The target was an acyl carrier protein from Alphaproteobacteria.

Target sequence: METVDQEVRSRISAALQEIVGRPVAVADETDIVNDLGLDSLAIMNFVMALEDEYDISMPLDRMAEVQTVGDLVRTIEELRGDSRK

Starting nanobody, numbered sequentially like the target: DVQLVESGGGSVQAGGSLRLSCAASGKTISTYTVGWFRQAPGKEREGVAAGDWRTGRTYYADSVKGRFTVSLDNAENTVYLQMNSLKPEDTALYYCAAVRSAGLFVFFAEFYDYWGQGTQVTVSS

Predicted structure:
């Protein structure tokens, strides 16, 4: 059974793989922009895919503080909690 | 407000080097993310390199990795773009821009609040 962090990380990896068209291995310190080479369109599609996957809104000011996969995991968990409240 | 002034542009033959400067005033630039963008004739503006100076992370477009380096001189409140092994395809008007934080959007020009006027770089074959 995956932990919540492992489940979110797995889905992030799957979403990235769909966008870049190749397998991606992710770690908490993986820099989403640097290590994966995503252009602006790919980043926007990625954010929208995660919004759809988790049925959440990702405010731009929160996403402007996300650099790594670990940052993103924590942000998604916070937003899922906020949405359920 | 932050005011940005680029300098260091010019003409150079392919294989050459240039260093662009982005001098900031009004605020300490080391608390900002500074991005370098370029626009060639007939093309859309594109992100080239950036530094988040709060975290020390630097970012490069694939087309310039290994050739361009972004750096900060905190004492001069100036960000530099060192451009090596220049190619004709690097010919463009280069801009520096600044924002408090960009995160995933480090190469999104529309997320940057402050912009310089640009400096021309021309690389002849």
């Amino acid at each position: 059974m995956e932990t919540v962090d492992q489940e979110v990380r797995s889905r992030i990896s799957a979403a990235l793989q769909e966008i870049v068209g190749r397998p991606v291995a992710v770690a908490d310190e993986t820099d989403i922009v640097n290590d994966l080479g995503l252009d602006s369109l790919a980043i926007m599609n990625f954010v929208m895919a995660l919004e759809d996957e988790y049925d959440i809104s990702m405010p731009l000011d929160r996403m402007a503080e996300v650099q790594t996969v670990g940052d993103l995991v924590r942000t998604i968990e916070e937003l899922r909690g906020d949405s359920r409240k | 407000d932050v005011q940005l002034v680029e300098s260091g542009g010019g003409s150079v033959q392919a294989g050459g080097s240039l260093r662009l400067s982005c001098a900031a005033s009004g605020k300490t630039i080391s608390t900002y993310t500074v991005g370098w963008f370029r626009q060639a004739p007939g093309k859309e503006r594109e992100g080239v390199a950036a530094g988040d100076w709060r975290t020390g992370r630097t970012y490069y477009a694939d087309s310039v990795k290994g050739r361009f380096t972004v750096s900060l001189d905190n004492a001069e409140n100036t960000v530099y773009l060192q451009m090596n092994s220049l190619k004709p395809e690097d010919t463009a008007l280069y801009y520096c821009a600044a924002v408090r934080s960009a995160g995933l959007f480090v190469f999104f020009a529309e997320f940057y609040d402050y912009w310089g006027q640009g400096t021309q770089v021309t690389v002849s074959s």

All structures and outcomes described here were computed predictions, and none was measured experimentally.

The first candidate changed the starting nanobody, the initial template, by Y59→R and G103→A, and was expected to reduce affinity greatly. Y59 had hydrogen-bonded to target D31 and Q67, and the G103 backbone to that of target A64. No reliable binding pose emerged, leaving the responsible change unidentified.

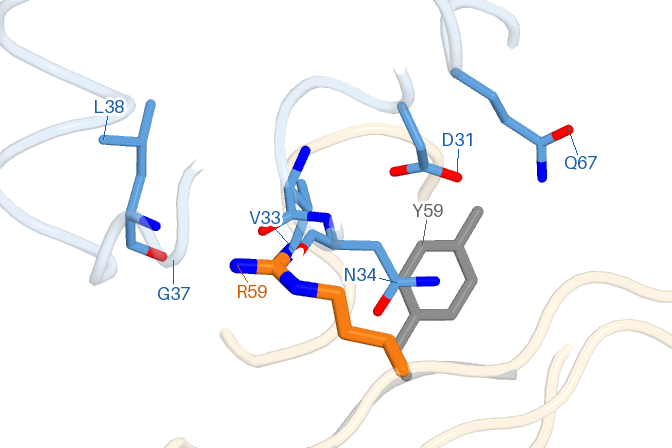
Y59→R overlaid on the template's pose near target D31, N34 and Q67, with the old side chain gray, the new one orange and target residues blue. Each close-up shows one of several predicted models, with close polar atoms joined by dashes; the discussion ignores those that don't recur across predictions.

Pairing L104→G with F111→T was expected to hurt severely. L104 had rested against target I32 and V66, and F111 against target L60. The candidate could not be placed with confidence, plausibly because both changes stripped away hydrophobic surface.

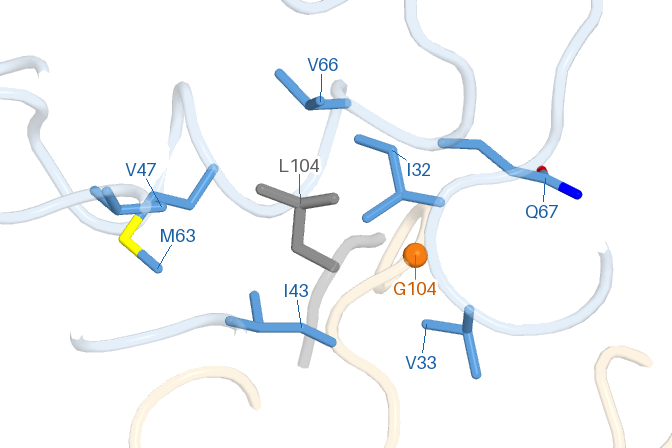
L104→G beside target I32, I43 and V66.

D52→S with L104→D was expected to lower affinity sharply. D52 had hydrogen-bonded to target Q67, while L104 had occupied nonpolar surroundings. The new pose was uncertain, but burying a carboxylate beside target I32 and V66 would probably be costly.

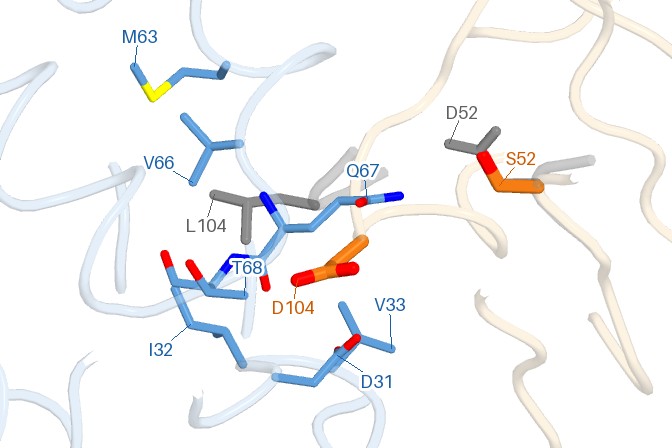
L104→D and D52→S overlaid on the template's pose near target I32, V66 and Q67.

Together, S101→K, L104→F and F105→L in CDR3 were expected to enhance affinity. Position 101 exchanged a hydrogen bond to the target's A64 backbone for a salt bridge with its E65. F104 kept leucine's contacts with target I32 and V66, including the backbone hydrogen bond to V66, and also reached I43, V47 and M63. The smaller L105 retained target M63 but released I43 and L60, and binder Y59 stopped packing against target D31. The added charge pair and broader burial at 104 may have outweighed those losses. This candidate became the template.

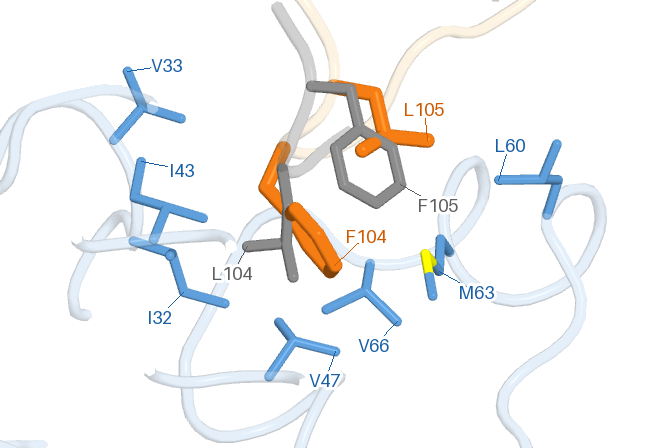
L104→F and F105→L among target I43, V47, L60 and M63.

A candidate carrying R57→H, F104→W and F107→Y was expected to hurt greatly. R57 had formed a salt bridge with target D31, whereas F107 had only grazed target S40. No dependable pose was found. Mostly neutral histidine may have forfeited the charge pair, or tryptophan may have been too large for the hydrophobic site around F104.

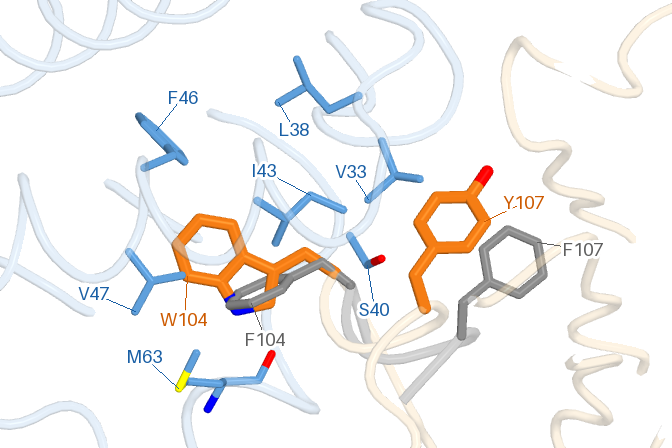
F104→W and F107→Y near target S40, I43, F46 and V47.

Affinity was expected to fall steeply with the next combination, G103→R, V106→F and F108→W.

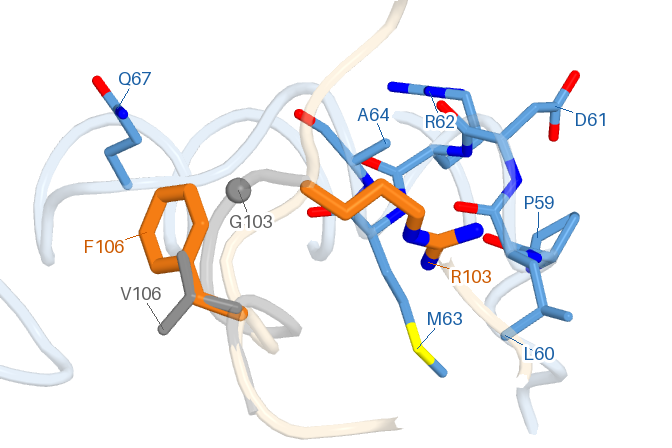
G103→R and V106→F overlaid on the template's pose near target M63, A64 and Q67.

The changes V106→I and F108→M were expected to help, and both entered the template. Like valine, I106 lay against target V33, perhaps fitting more fully with its extra carbon. M108 made no persistent contact where phenylalanine had touched target S40 and M44, and binder Y59 regained its packing against target D31. These contacts did not clearly explain the gain. By contrast, the preceding candidate had enlarged both positions with aromatic groups and replaced the glycine bonded to target A64, and it had yielded no reliable pose, possibly through crowding.

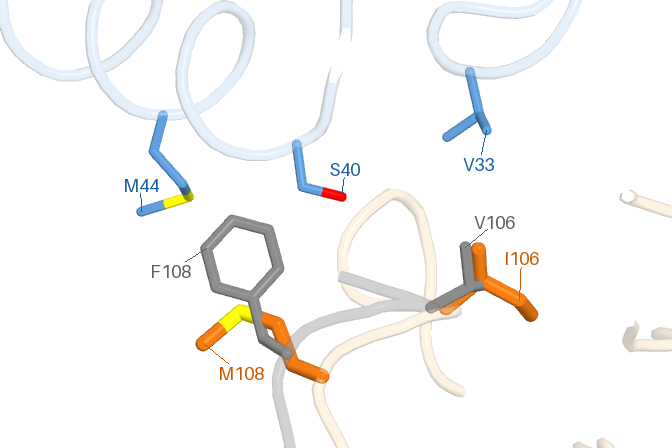
F108→M and V106→I with target V33, S40 and M44.

Combining R57→G, Y59→K and F111→L was expected to reduce affinity substantially. G57 lost the salt bridge to target D31, although K59 formed its own, touched target V33 and N34, and hydrogen-bonded to Q67. L111 kept target L60 but lost A64. Binder Y60 and K65 also gained hydrogen bonds to target N34, and binder F107 met target V33. These additions apparently could not replace the arginine and aromatic rings, though the contacts alone did not show why.

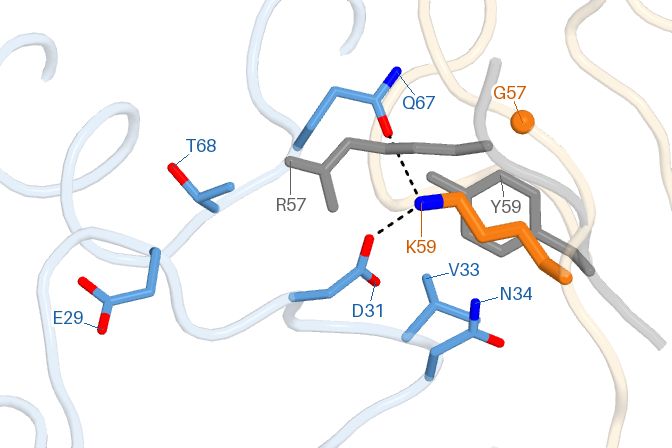
Y59→K and R57→G facing target D31, V33, N34 and Q67.

In CDR2, R57→T and Y59→S were expected to hurt badly. Both original residues had engaged target D31, and the tyrosine had also covered target V33 and N34. The pose was unresolved, but short hydroxyl side chains would probably supply neither the charge nor the reach of that pair.

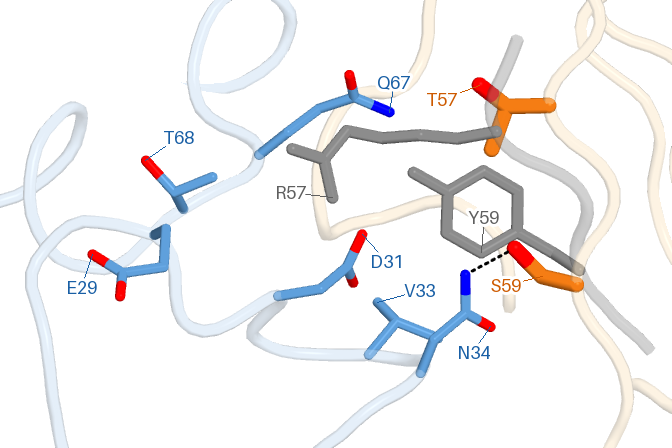
Y59→S and R57→T near target D31, V33 and N34.

For K101→R with G103→Q, a large reduction in affinity was expected. K101 had paired with target E65, and G103 had bonded to the target's A64 backbone. Since arginine preserves the positive charge, the glycine replacement seemed the likelier cause, although no trustworthy pose was available to support this.

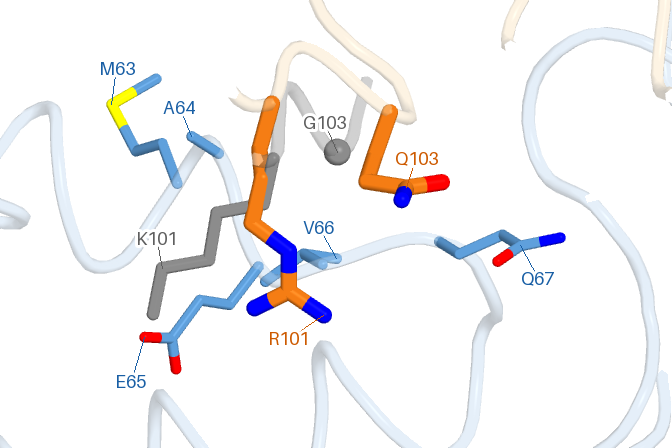
G103→Q and K101→R beside target A64 and E65.

Introducing D52→W and A102→V was expected to hurt considerably. D52 had hydrogen-bonded to target Q67, and A102 had only brushed target M63 and A64. The complex could not be modelled confidently, and either larger side chain may have obstructed the loops' approach.

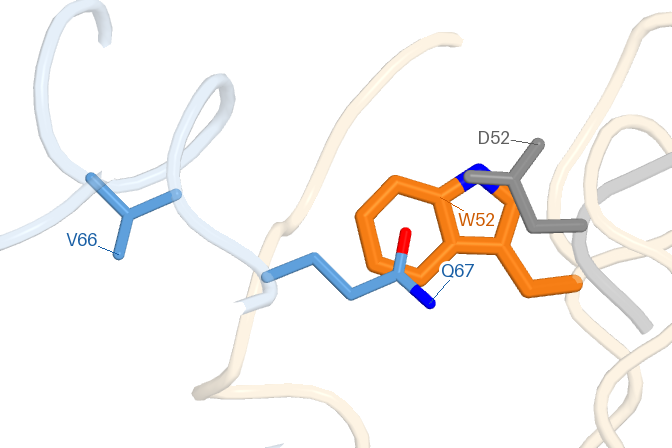
D52→W near target V66 and Q67.

The pair R57→K and F111→P was expected to enhance affinity. K57 preserved the salt bridge to target D31, while P111 gave up phenylalanine's contacts with target L60 and A64. Binder L105 and E110 now met L60 instead, suggesting that proline had adjusted CDR3. Binder Y59 replaced D52 as hydrogen-bond partner to target Q67, and K101 lost its packing against target E65 but kept the salt bridge. Neither change could be credited alone, and both were carried forward in the template.

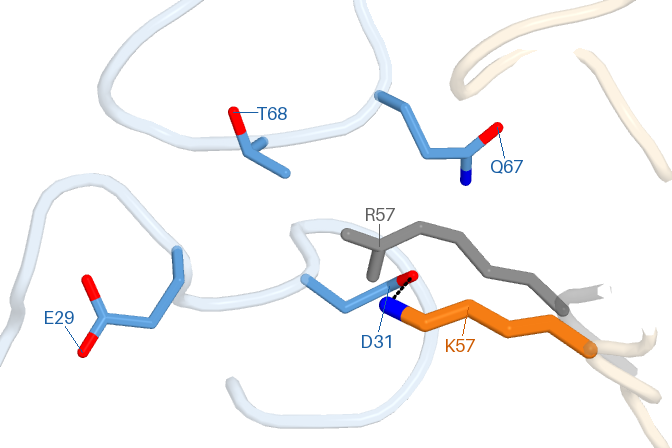
R57→K with target E29, D31 and Q67.

With Y59→F and G103→R, affinity was expected to drop sharply. Phenylalanine lacked the hydroxyl with which Y59 could bond to target D31 and Q67, and arginine added bulk where G103 had met the target's A64 backbone. Either might have explained the absence of a reliable pose.

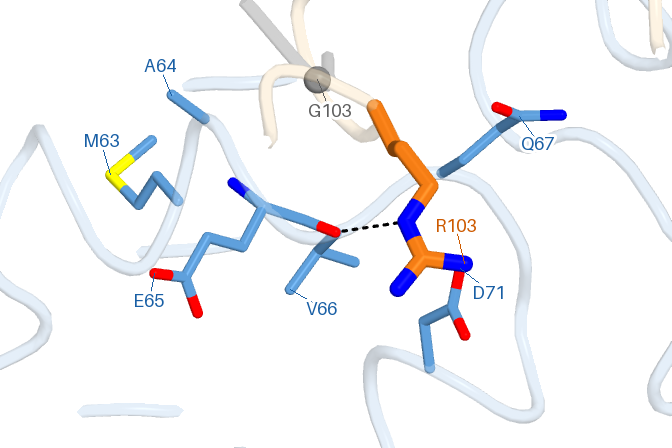
G103→R beside target A64, E65 and Q67.

The neighbouring changes T58→L and Y59→D were expected to hurt severely. T58 had made a backbone hydrogen bond to target N34, which L58 scarcely reached. Of tyrosine's contacts, D59 kept only the packing on target V33, and it placed a negative charge near target D31, probably causing repulsion. Binder F104 and L105 also lost target M44 and L60, respectively, although K101 regained packing against target E65.

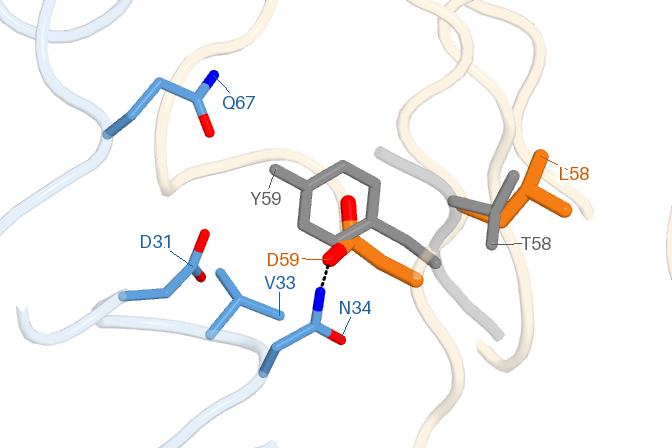
Y59→D and T58→L facing target D31, V33 and N34.

Y59→F alongside L105→Y was expected to reduce affinity greatly. F59 lay against target V33, N34 and Q67 but no longer hydrogen-bonded to D31 or Q67. Y105 added target I43 and V47 to leucine's contacts, and binder K101, F107 and M108 gained packing, while F104 lost target M44. The extra packing may have failed to compensate for the missing hydrogen bonds, or Y105 may have put its hydroxyl in unsuitable nonpolar surroundings.

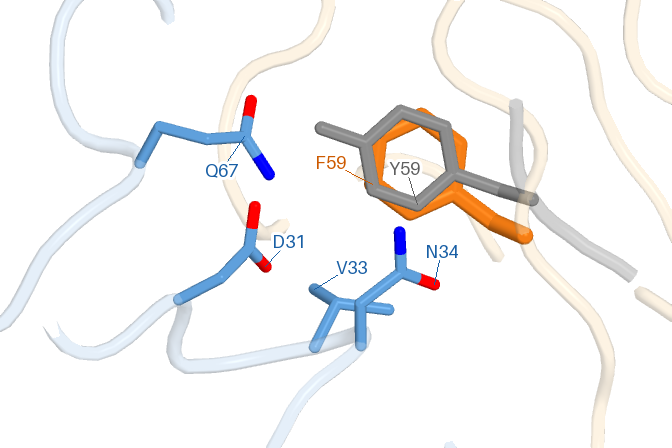
Y59→F among target D31, V33, N34 and Q67.

A candidate combining K57→I, A102→Y and G103→A was expected to hurt substantially. It removed the charge paired with target D31 and enlarged both small residues beside target A64. With no dependable pose, lost attraction and crowding both remained possible explanations.

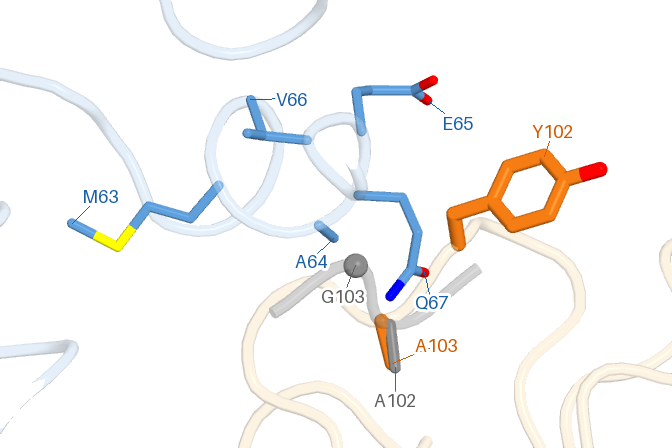
A102→Y and G103→A overlaid on the template's pose near target M63, A64 and E65.

From K57→N and A102→F, a large loss of affinity was expected. Asparagine could not reproduce lysine's salt bridge with target D31, and a ring replaced an alanine that had lightly touched target M63 and A64. The pose was uncertain even with G103 intact, so the light contact at 102 need not have meant spare room.

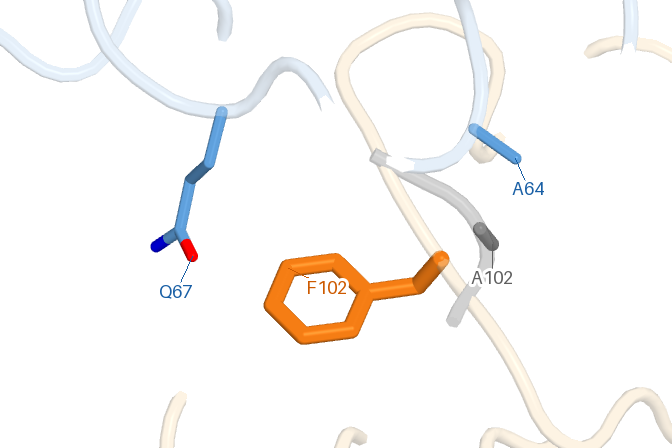
A102→F beside target A64 and Q67.

Y59→M with F104→L was expected to hurt greatly. M59 touched only target N34, without tyrosine's hydrogen bonds, and binder T58 lost its backbone bond to that residue. L104 retained target I32, I43 and V66 and added a backbone hydrogen bond to M63, but no longer packed against M44, V47 or M63. Reduced coverage by both loops probably contributed.

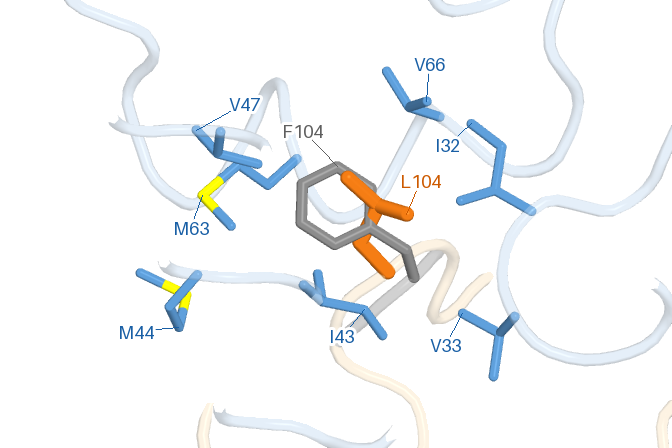
F104→L among target I32, I43, M44, V47, M63 and V66.

The best design overall was the template completed by R57→K and F111→P, which also carried S101→K, L104→F, F105→L, V106→I and F108→M. It was expected to bind far more strongly than the starting nanobody, and its interface was predicted with confidence.

Final sequence: DVQLVESGGGSVQAGGSLRLSCAASGKTISTYTVGWFRQAPGKEREGVAAGDWRTGKTYYADSVKGRFTVSLDNAENTVYLQMNSLKPEDTALYYCAAVRKAGFLIFMAEPYDYWGQGTQVTVSS

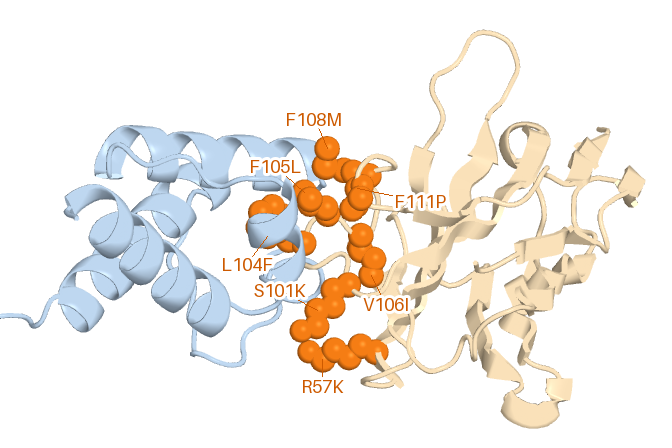
The final complex, with the target pale blue, the binder pale orange and side chains that differ from the start shown as orange spheres.

The predictions favored a hydrophobic CDR3 centre flanked by positive charges, although changes always came in groups and individual preferences remained inferences. Phenylalanine at binder position 104 covered target I32, I43, M44, V47, M63 and V66, while the backbones of G103 and F104 bonded to those of target A64 and V66. Around them, the nonaromatic L105, I106 and M108 met target L60 and M63, V33, and M44, respectively, and binder E110 touched L60 with proline at 111. Lysine at 101 suited target E65, and lysine or arginine at 57 suited target D31. In CDR2, the predictions also favored T58, with its backbone bond to target N34, and tyrosine at 59, which combined packing against target V33 and N34 with hydrogen bonds to D31 and Q67.

They disfavored candidates that replaced binder D52, Y59 or G103, enlarged A102, removed the positive charge at 57, or put glycine, aspartate or tryptophan at 104.